# Substitutions in a minibinder against a C40 family peptidase

The target is a C40 family peptidase from Lactobacillales, possibly a single domain of it.

Target sequence: SQSVNGSAIVSEAMKYLGTPYVWGGTTPNGFDCSGFTQYVFAKVGISLPRVTYDQEYSGTVISINEAKAGDLLFWGSRGSTHHVAIALGGGQYIHAPTTGQSVSVSGYSYYAPSFAVRVN

Starting binder: DENLSDEELFEKLLDAFRELFEKGTVIPEFANRRDYVLVVIIYKNGKEKPYRVSYKLMRKLQKQVEKELAQ

The two are predicted to dock like this:
Amino acid sequence: SQSVNGSAIVSEAMKYLGTPYVWGGTTPNGFDCSGFTQYVFAKVGISLPRVTYDQEYSGTVISINEAKAGDLLFWGSRGSTHHVAIALGGGQYIHAPTTGQSVSVSGYSYYAPSFAVRVN
Amino acid sequence: DENLSDEELFEKLLDAFRELFEKGTVIPEFANRRDYVLVVIIYKNGKEKPYRVSYKLMRKLQKQVEKELAQ
Repeated sequence: SQSVNGSAIVSEAMKYLGTPYVWGGTTPNGFDCSGFTQYVFAKVGISLPRVTYDQEYSGTVISINEAKAGDLLFWGSRGSTHHVAIALGGGQYIHAPTTGQSVSVSGYSYYAPSFAVRVN
Repeated sequence: DENLSDEELFEKLLDAFRELFEKGTVIPEFANRRDYVLVVIIYKNGKEKPYRVSYKLMRKLQKQVEKELAQ
């Protein structure tokens, strides 16, 4: 399949709404931010590395204004990112946010990412 | 930047989560590094404050936060 299929990635990601954030989590029993992206992309046939600062090198860097459904969104400086989400388009994203919260949809107006990566 | 004991760091981070749940005025984020967890507290004014947290302390923090939210 095409390695950059935004519709398939978003469809898969949405299955996990409400899954608890668990630091270190990589499965639907609980995810951390990069464990969530890793799991979702694996389900559509794309292998991502475990941690955010490695995941940011999985494709082409683009601005958050050019990000489309299925792109990865990163927070922090290149090489030192501390959070990752899956773009839904229109300034929205789905992510595993932090302990005590669950996989959920949020938006740039609440907490804007630093840059995006289109996985290839 | 401050030289906090593990107990002081634990309490500071736990207070950040309590503030998140009560007021929504901070965002605590976790990023794995090779030998520690980077915990970044993001404040309403955009200021970010990073803390280096051992994996052991991070496990304790996660359990305590989950316990407080179970009610």

All structures and binding effects here are inferred by computation, not observed in experiments.

## 1. Leu69 to His

Is this binder improved by changing Leu69 to His?

Prediction: It appears not; binding stays about the same.

Leu69, near the end of the binder's second helix, rests against target Gly100. The more polar histidine makes no lasting contact with the target, which suggests that this packing contributes little. The starting design remains the incumbent, the best so far.

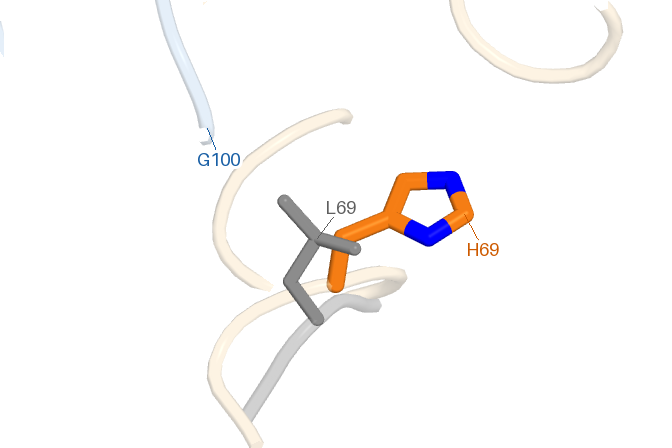
Leu69 to His beside target Gly100, with the old side chain gray, the new one orange and the target's residues blue. Each close-up shows one of several predicted models, with close polar atoms joined by dashes; the description keeps to bonds found in a majority of the models.

## 2. Leu20 to Thr

Claim: the Leu20 to Thr variant is a better binder than the incumbent. Agree or disagree?

Prediction: Disagree; it binds worse.

Leu20, in the binder's first helix, only grazes target Thr98 and Gln101, yet with threonine the model finds no reliable placement for the binder. Perhaps leucine supports the binder's own fold in a way that a smaller, polar residue cannot.

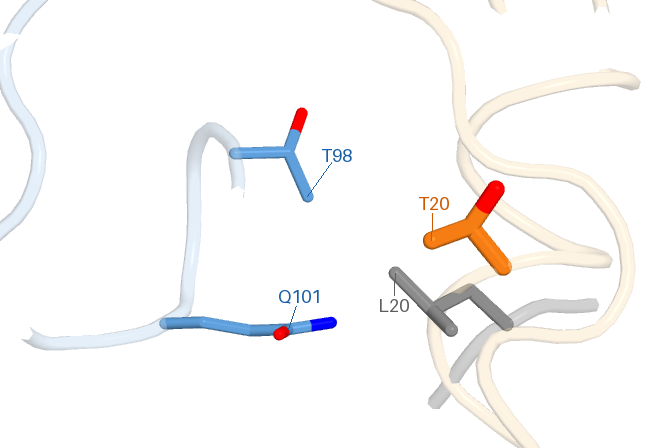
Leu20 to Thr, with target Thr98 and Gln101.

## 3. Phe30 to Trp and Arg59 to Glu

So if I change Phe30 to Trp and Arg59 to Glu, does binding go down?

Prediction: Yes, it drops.

Phe30, on the binder's first strand, nestles against target Tyr21, Trp23 and Thr99, while Arg59 reaches Trp23 from the second helix. The variant's position on the target is uncertain. A larger ring may crowd the site, or glutamate may suit the tryptophan less well than arginine does.

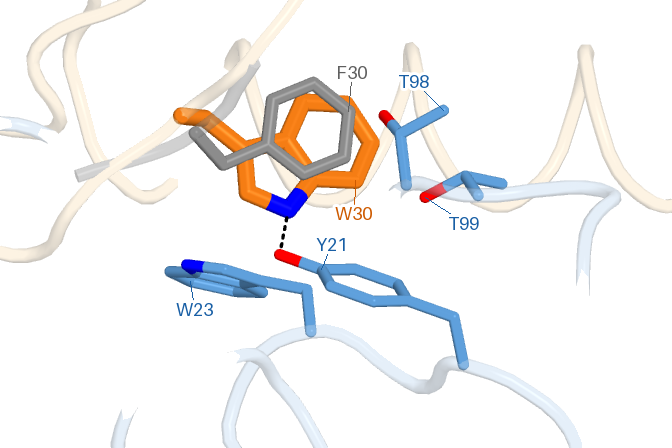
Phe30 to Trp, with target Tyr21, Trp23, Thr98 and Thr99.

## 4. Ala31 to Leu and Glu48 to Met

Is binding preserved in the variant with Ala31 to Leu and Glu48 to Met?

Prediction: No, it's reduced.

Ala31, in the first strand, lies against target His82, which Glu48 brushes from the third strand. No dependable binding arrangement emerges for the variant. Leucine may be too bulky here, though the lost glutamate could equally be responsible.

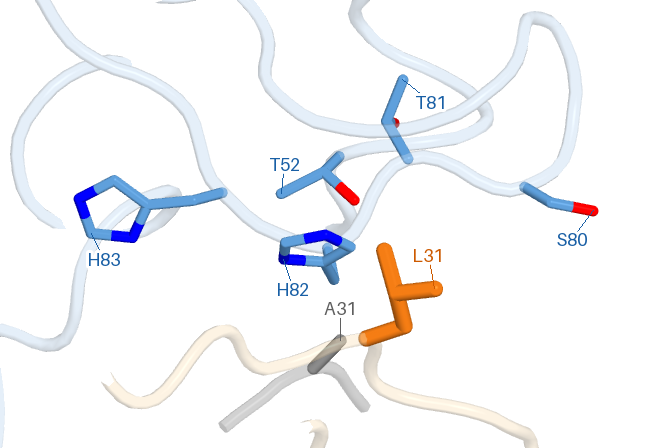
Ala31 to Leu, overlaid on the earlier design's pose, near target Thr52, Thr81, His82 and His83.

## 5. Phe30 to His and Val65 to Ser

Does changing Phe30 to His and Val65 to Ser leave binding unchanged?

Prediction: No, binding goes down.

Both substitutions put polar groups at hydrophobic contacts: Phe30 against the target's aromatic rings, and second-helix Val65 against target Thr99. The modelled complex becomes uncertain. Both replacements for Phe30 accompany a loss, hinting that phenylalanine fits best, but neither is tested alone.

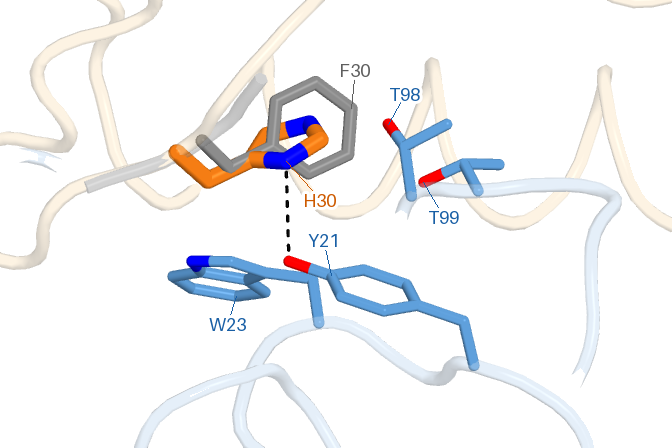
Phe30 to His, with target Tyr21, Trp23, Thr98 and Thr99.

## 6. Ile27 to Thr and Arg34 to Tyr

Is this binder improved by changing Ile27 to Thr and Arg34 to Tyr?

Prediction: It appears not; binding worsens.

Ile27, in the first strand, packs against target Tyr110 and Tyr111, while the loop residue Arg34 skims target Tyr53. The variant cannot be placed with confidence. Threonine offers the tyrosines less hydrophobic surface, a plausible cost that cannot be separated from the loop change.

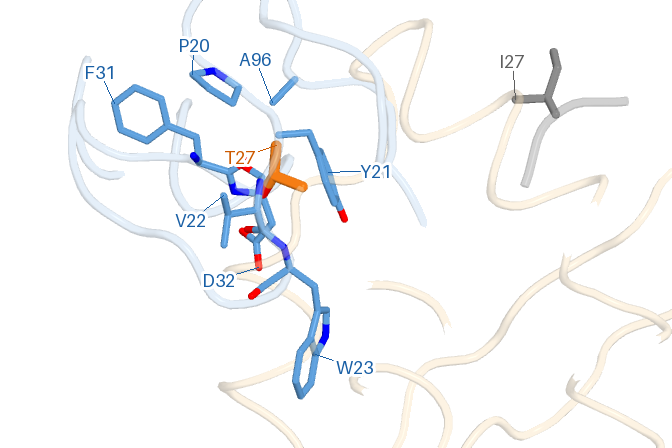
Ile27 to Thr, overlaid on the earlier design's pose, with target residues including Tyr21, Trp23 and Phe31.

## 7. Leu20 to Ile

Claim: the Leu20 to Ile variant is a better binder than the incumbent. Agree or disagree?

Prediction: Disagree; it binds worse.

Isoleucine matches leucine in size and hydrophobicity, yet the binder again lacks a trustworthy pose. Polarity alone therefore cannot explain position 20. Like threonine, isoleucine branches next to the backbone, which helices tend to disfavor.

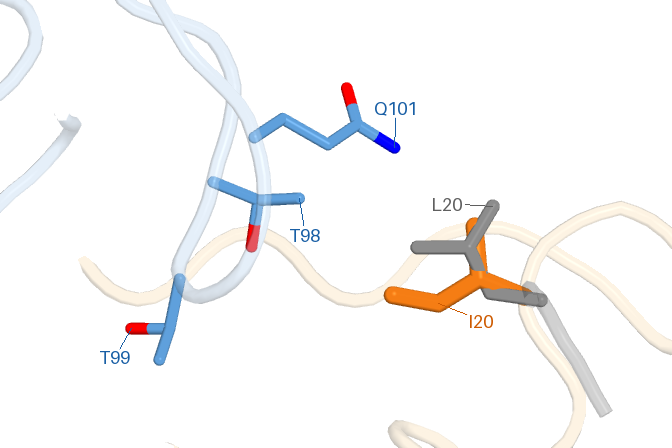
Leu20 to Ile, with target Thr98, Thr99 and Gln101.

## 8. Leu20 to Val

So if I change Leu20 to Val, does binding go down?

Prediction: Yes, it drops.

Valine shares that early branch, and the placement is once more unreliable. Leucine's faint contacts with target Thr98 and Gln101 hardly explain these losses, so its shape probably matters within the binder.

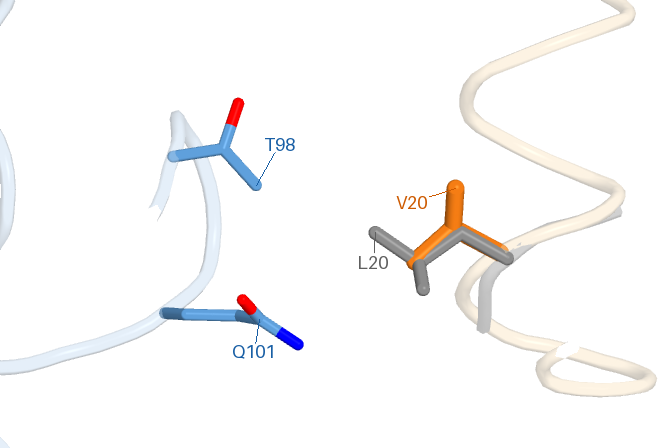
Leu20 to Val, overlaid on the earlier design's pose, with target Thr98 and Gln101.

## 9. Glu29 to Arg and Ile42 to Val

Is binding preserved in the variant with Glu29 to Arg and Ile42 to Val?

Prediction: Preserved and improved.

Glu29, in the first strand, hydrogen-bonds to target His82 and Tyr111. Arginine trades these bonds for ones to His83 and the Pro97 backbone, while packing against His82, His83 and Tyr111. Its reach and hydrogen-bond donors may suit this patch better. On the second strand, Val42 keeps isoleucine's contact with Tyr111.

Elsewhere, binder Asn32 gains packing against Trp23 and a backbone hydrogen bond to Tyr53, and Phe21 replaces Phe30 against Thr99. Both substitutions enter the new incumbent.

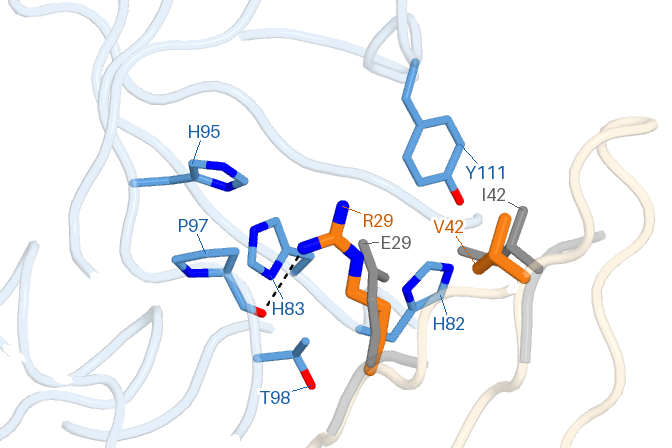
Glu29 to Arg and Ile42 to Val, with target His82, His83, Pro97 and Tyr111.

## 10. Val42 to Ile and Gln62 to Asn

Does changing Val42 to Ile and Gln62 to Asn leave binding unchanged?

Prediction: Yes, essentially unchanged.

Either residue at position 42 meets target Tyr111. In the second helix, Gln62 touches target Trp23 and hydrogen-bonds to Thr99; the shorter asparagine reaches only Trp23. Binder Val65 also leaves Thr99, and Asn32 loses its bond to Tyr53. These contacts seem dispensable, unless the substitutions offset each other. The incumbent stands.

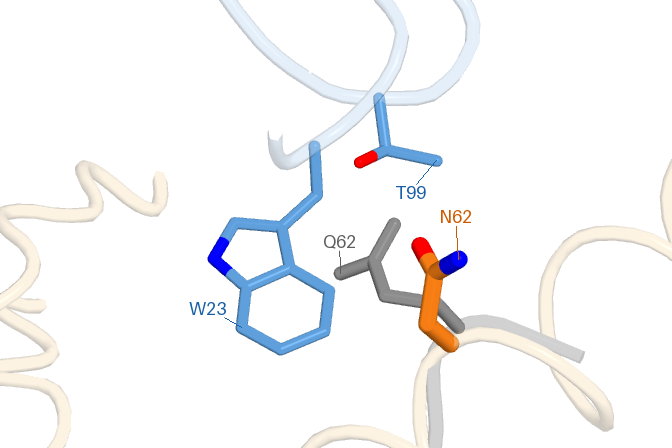
Gln62 to Asn, with target Trp23 and Thr99.

## 11. Arg33 to Glu

Is this binder improved by changing Arg33 to Glu?

Prediction: It appears not; binding worsens sharply.

Arg33 extends from a binder loop to lie against target Tyr53. With glutamate, no convincing complex forms in the model. Arginine's flat, positive end suits aromatic rings and can donate hydrogen bonds to nearby backbone, as it does to target Ser80 and Thr81 in the starting design. A shorter, negative side chain probably serves neither role.

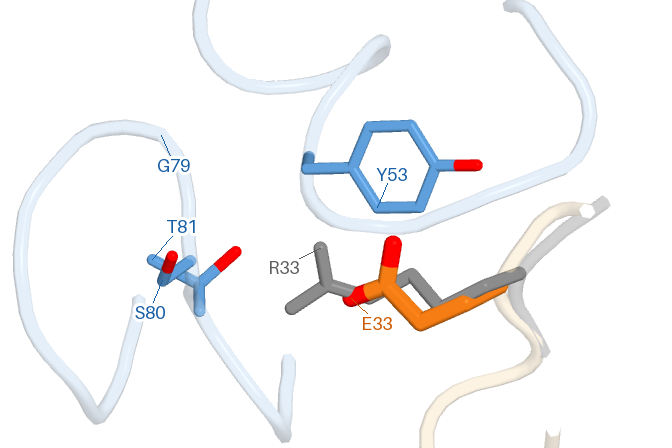
Arg33 to Glu, with target Tyr53, Gly79, Ser80 and Thr81.

## 12. Gln62 to Met

Claim: the Gln62 to Met variant is a better binder than the incumbent. Agree or disagree?

Prediction: Disagree; it binds worse.

Methionine stays against target Trp23 but loses glutamine's packing and hydrogen bond with Thr99, which binder Val65 also leaves. The asparagine variant loses the same contacts without harm, so they do not explain this result. The position may simply prefer a polar amide.

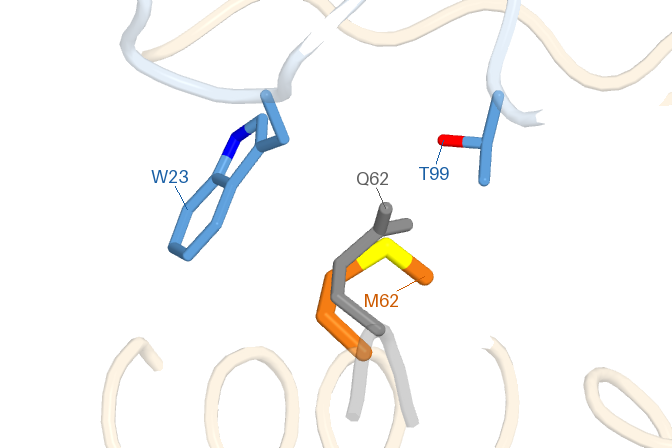
Gln62 to Met, with target Trp23 and Thr99.

## 13. Asn32 to Asp

So if I change Asn32 to Asp, does binding go down?

Prediction: No, it goes up.

At the end of the first strand, aspartate keeps asparagine's hydrogen bond to target Trp23 and its backbone bond to Tyr53. It loses the packing against Trp23 and brings a like charge close to the target's own Asp32. The contacts do not readily explain the gain, though a carboxylate may accept a stronger hydrogen bond from tryptophan. This variant becomes the incumbent.

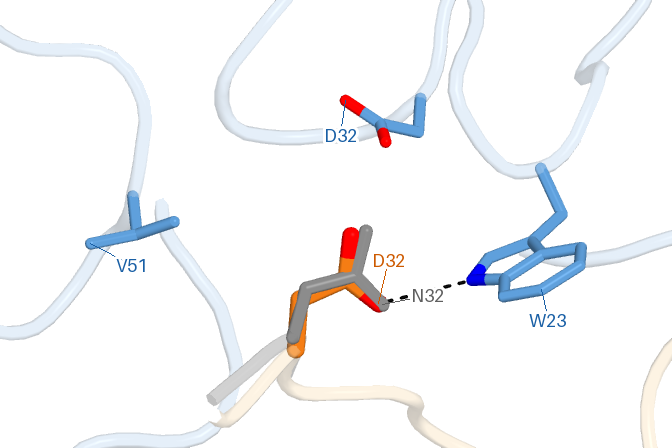
Binder Asn32 to Asp, with the target's Trp23, Asp32 and Val51.

## 14. Phe17 to Tyr and Pro28 to Ile

Is binding preserved in the variant with Phe17 to Tyr and Pro28 to Ile?

Prediction: Preserved and greatly improved.

In the first helix, Tyr17 retains phenylalanine's packing against target Thr99 and adds a hydrogen bond to Thr98. Ile28 keeps proline's backbone bond to Thr98 and is generally better suited to a strand. Either could drive the gain.

New packing pairs binder Ile27 with Tyr111, Arg29 with Pro97, and Leu38 with His82. Meanwhile, binder Arg29, Asp32 and Glu48 lose hydrogen bonds to Pro97, Tyr53 and His82, respectively. Both substitutions carry forward in the new incumbent.

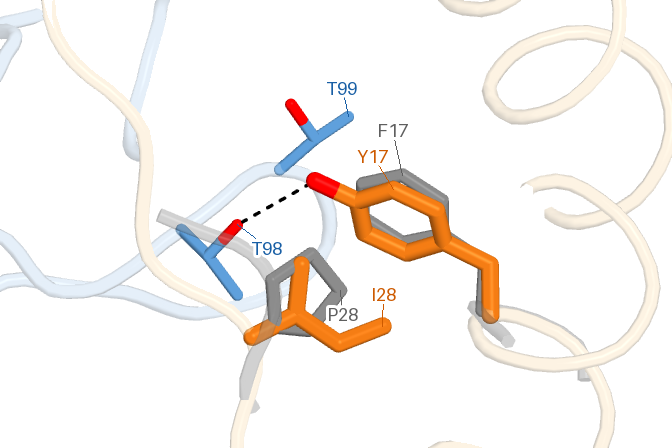
Phe17 to Tyr and Pro28 to Ile, with target Thr98 and Thr99.

## 15. Val26 to Asn and Ala31 to Val

Does changing Val26 to Asn and Ala31 to Val leave binding unchanged?

Prediction: No, binding falls steeply.

Val26, in a binder loop, has only a glancing contact with target Tyr110, while Ala31 sits against His82. The variant finds no secure pose. Together with the Leu31 result, this suggests little room at position 31, although a second substitution clouds each case.

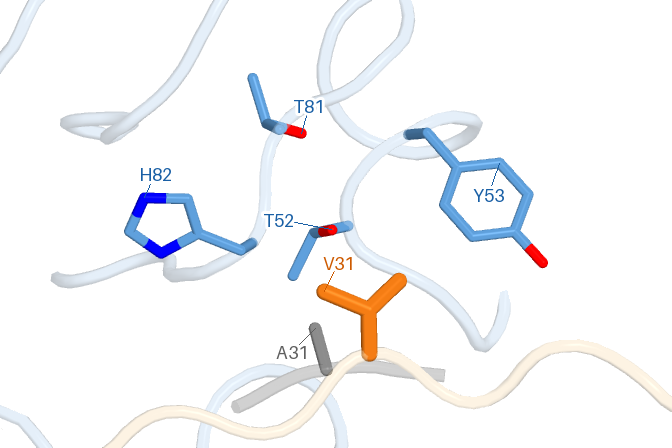
Ala31 to Val, with target Thr52, Tyr53, Thr81 and His82.

## 16. Leu20 to Ala and Leu69 to Arg

Is this binder improved by changing Leu20 to Ala and Leu69 to Arg?

Prediction: It appears not; binding becomes much worse.

Ala20 loses leucine's light touch on target Thr98 and Gln101. Arg69 turns a marginal contact with Gly100 into a hydrogen bond to its backbone. Binder Arg33 gains bonds to the Ser80 and Thr81 backbone, and Phe21 meets Gln101. However, binder Asp32 loses its bond to Trp23, Leu38 leaves His82, and Glu48 stops packing against Tyr111.

Alanine favors helices, so if position 20 is responsible, branching cannot be the whole story: leucine's bulk probably matters too. The incumbent is retained.

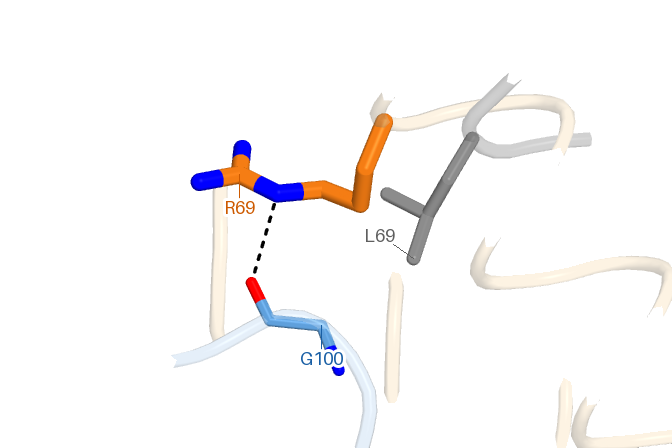
Leu69 to Arg, with target Gly100.

## What this target wants from a binder

The best design is variant 14, predicted to bind far better than the starting design, with a confidently modelled interface. It carries Phe17 to Tyr, Pro28 to Ile, Glu29 to Arg, Asn32 to Asp and Ile42 to Val.

Final binder: DENLSDEELFEKLLDAYRELFEKGTVIIRFADRRDYVLVVIVYKNGKEKPYRVSYKLMRKLQKQVEKELAQ

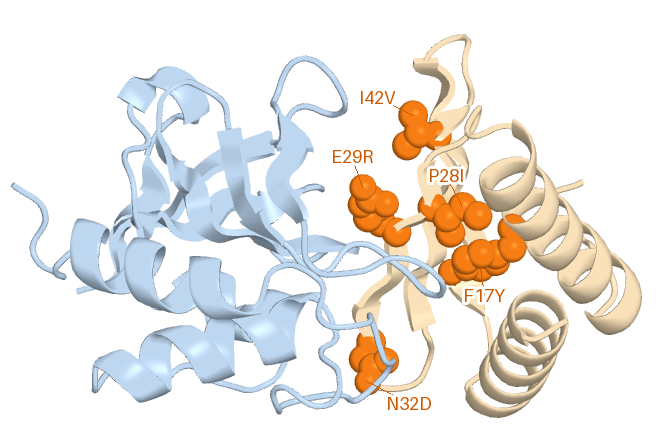
The final complex, with the target pale blue, the binder pale orange and side chains that differ from the start as orange spheres.

The predictions favor a first strand that carries much of the interface: hydrophobic Ile27 against target Tyr110 and Tyr111, the Ile28 backbone bonded to Thr98, long Arg29 against His83 and Pro97, aromatic Phe30 against Tyr21 and Trp23, and small Ala31 against His82. Most of these preferences rest on paired substitutions.

Single substitutions give firmer support to aspartate at binder position 32, hydrogen-bonded to target Trp23, and arginine at 33, against Tyr53. Binder Val37, Tyr55, Met58, Arg59 and Gln62 also pack around Trp23, while Tyr17 offers a hydroxyl to Thr98 and a ring to Thr99. Position 42 appears to accept valine or isoleucine, and position 69 tolerates histidine.

The predictions argue against glutamate at 33, methionine at 62 and, more tentatively, extra bulk at 31 or a different ring at 30. They also favor keeping Leu20: although it scarcely meets the target, every variant that replaces it is predicted to bind worse.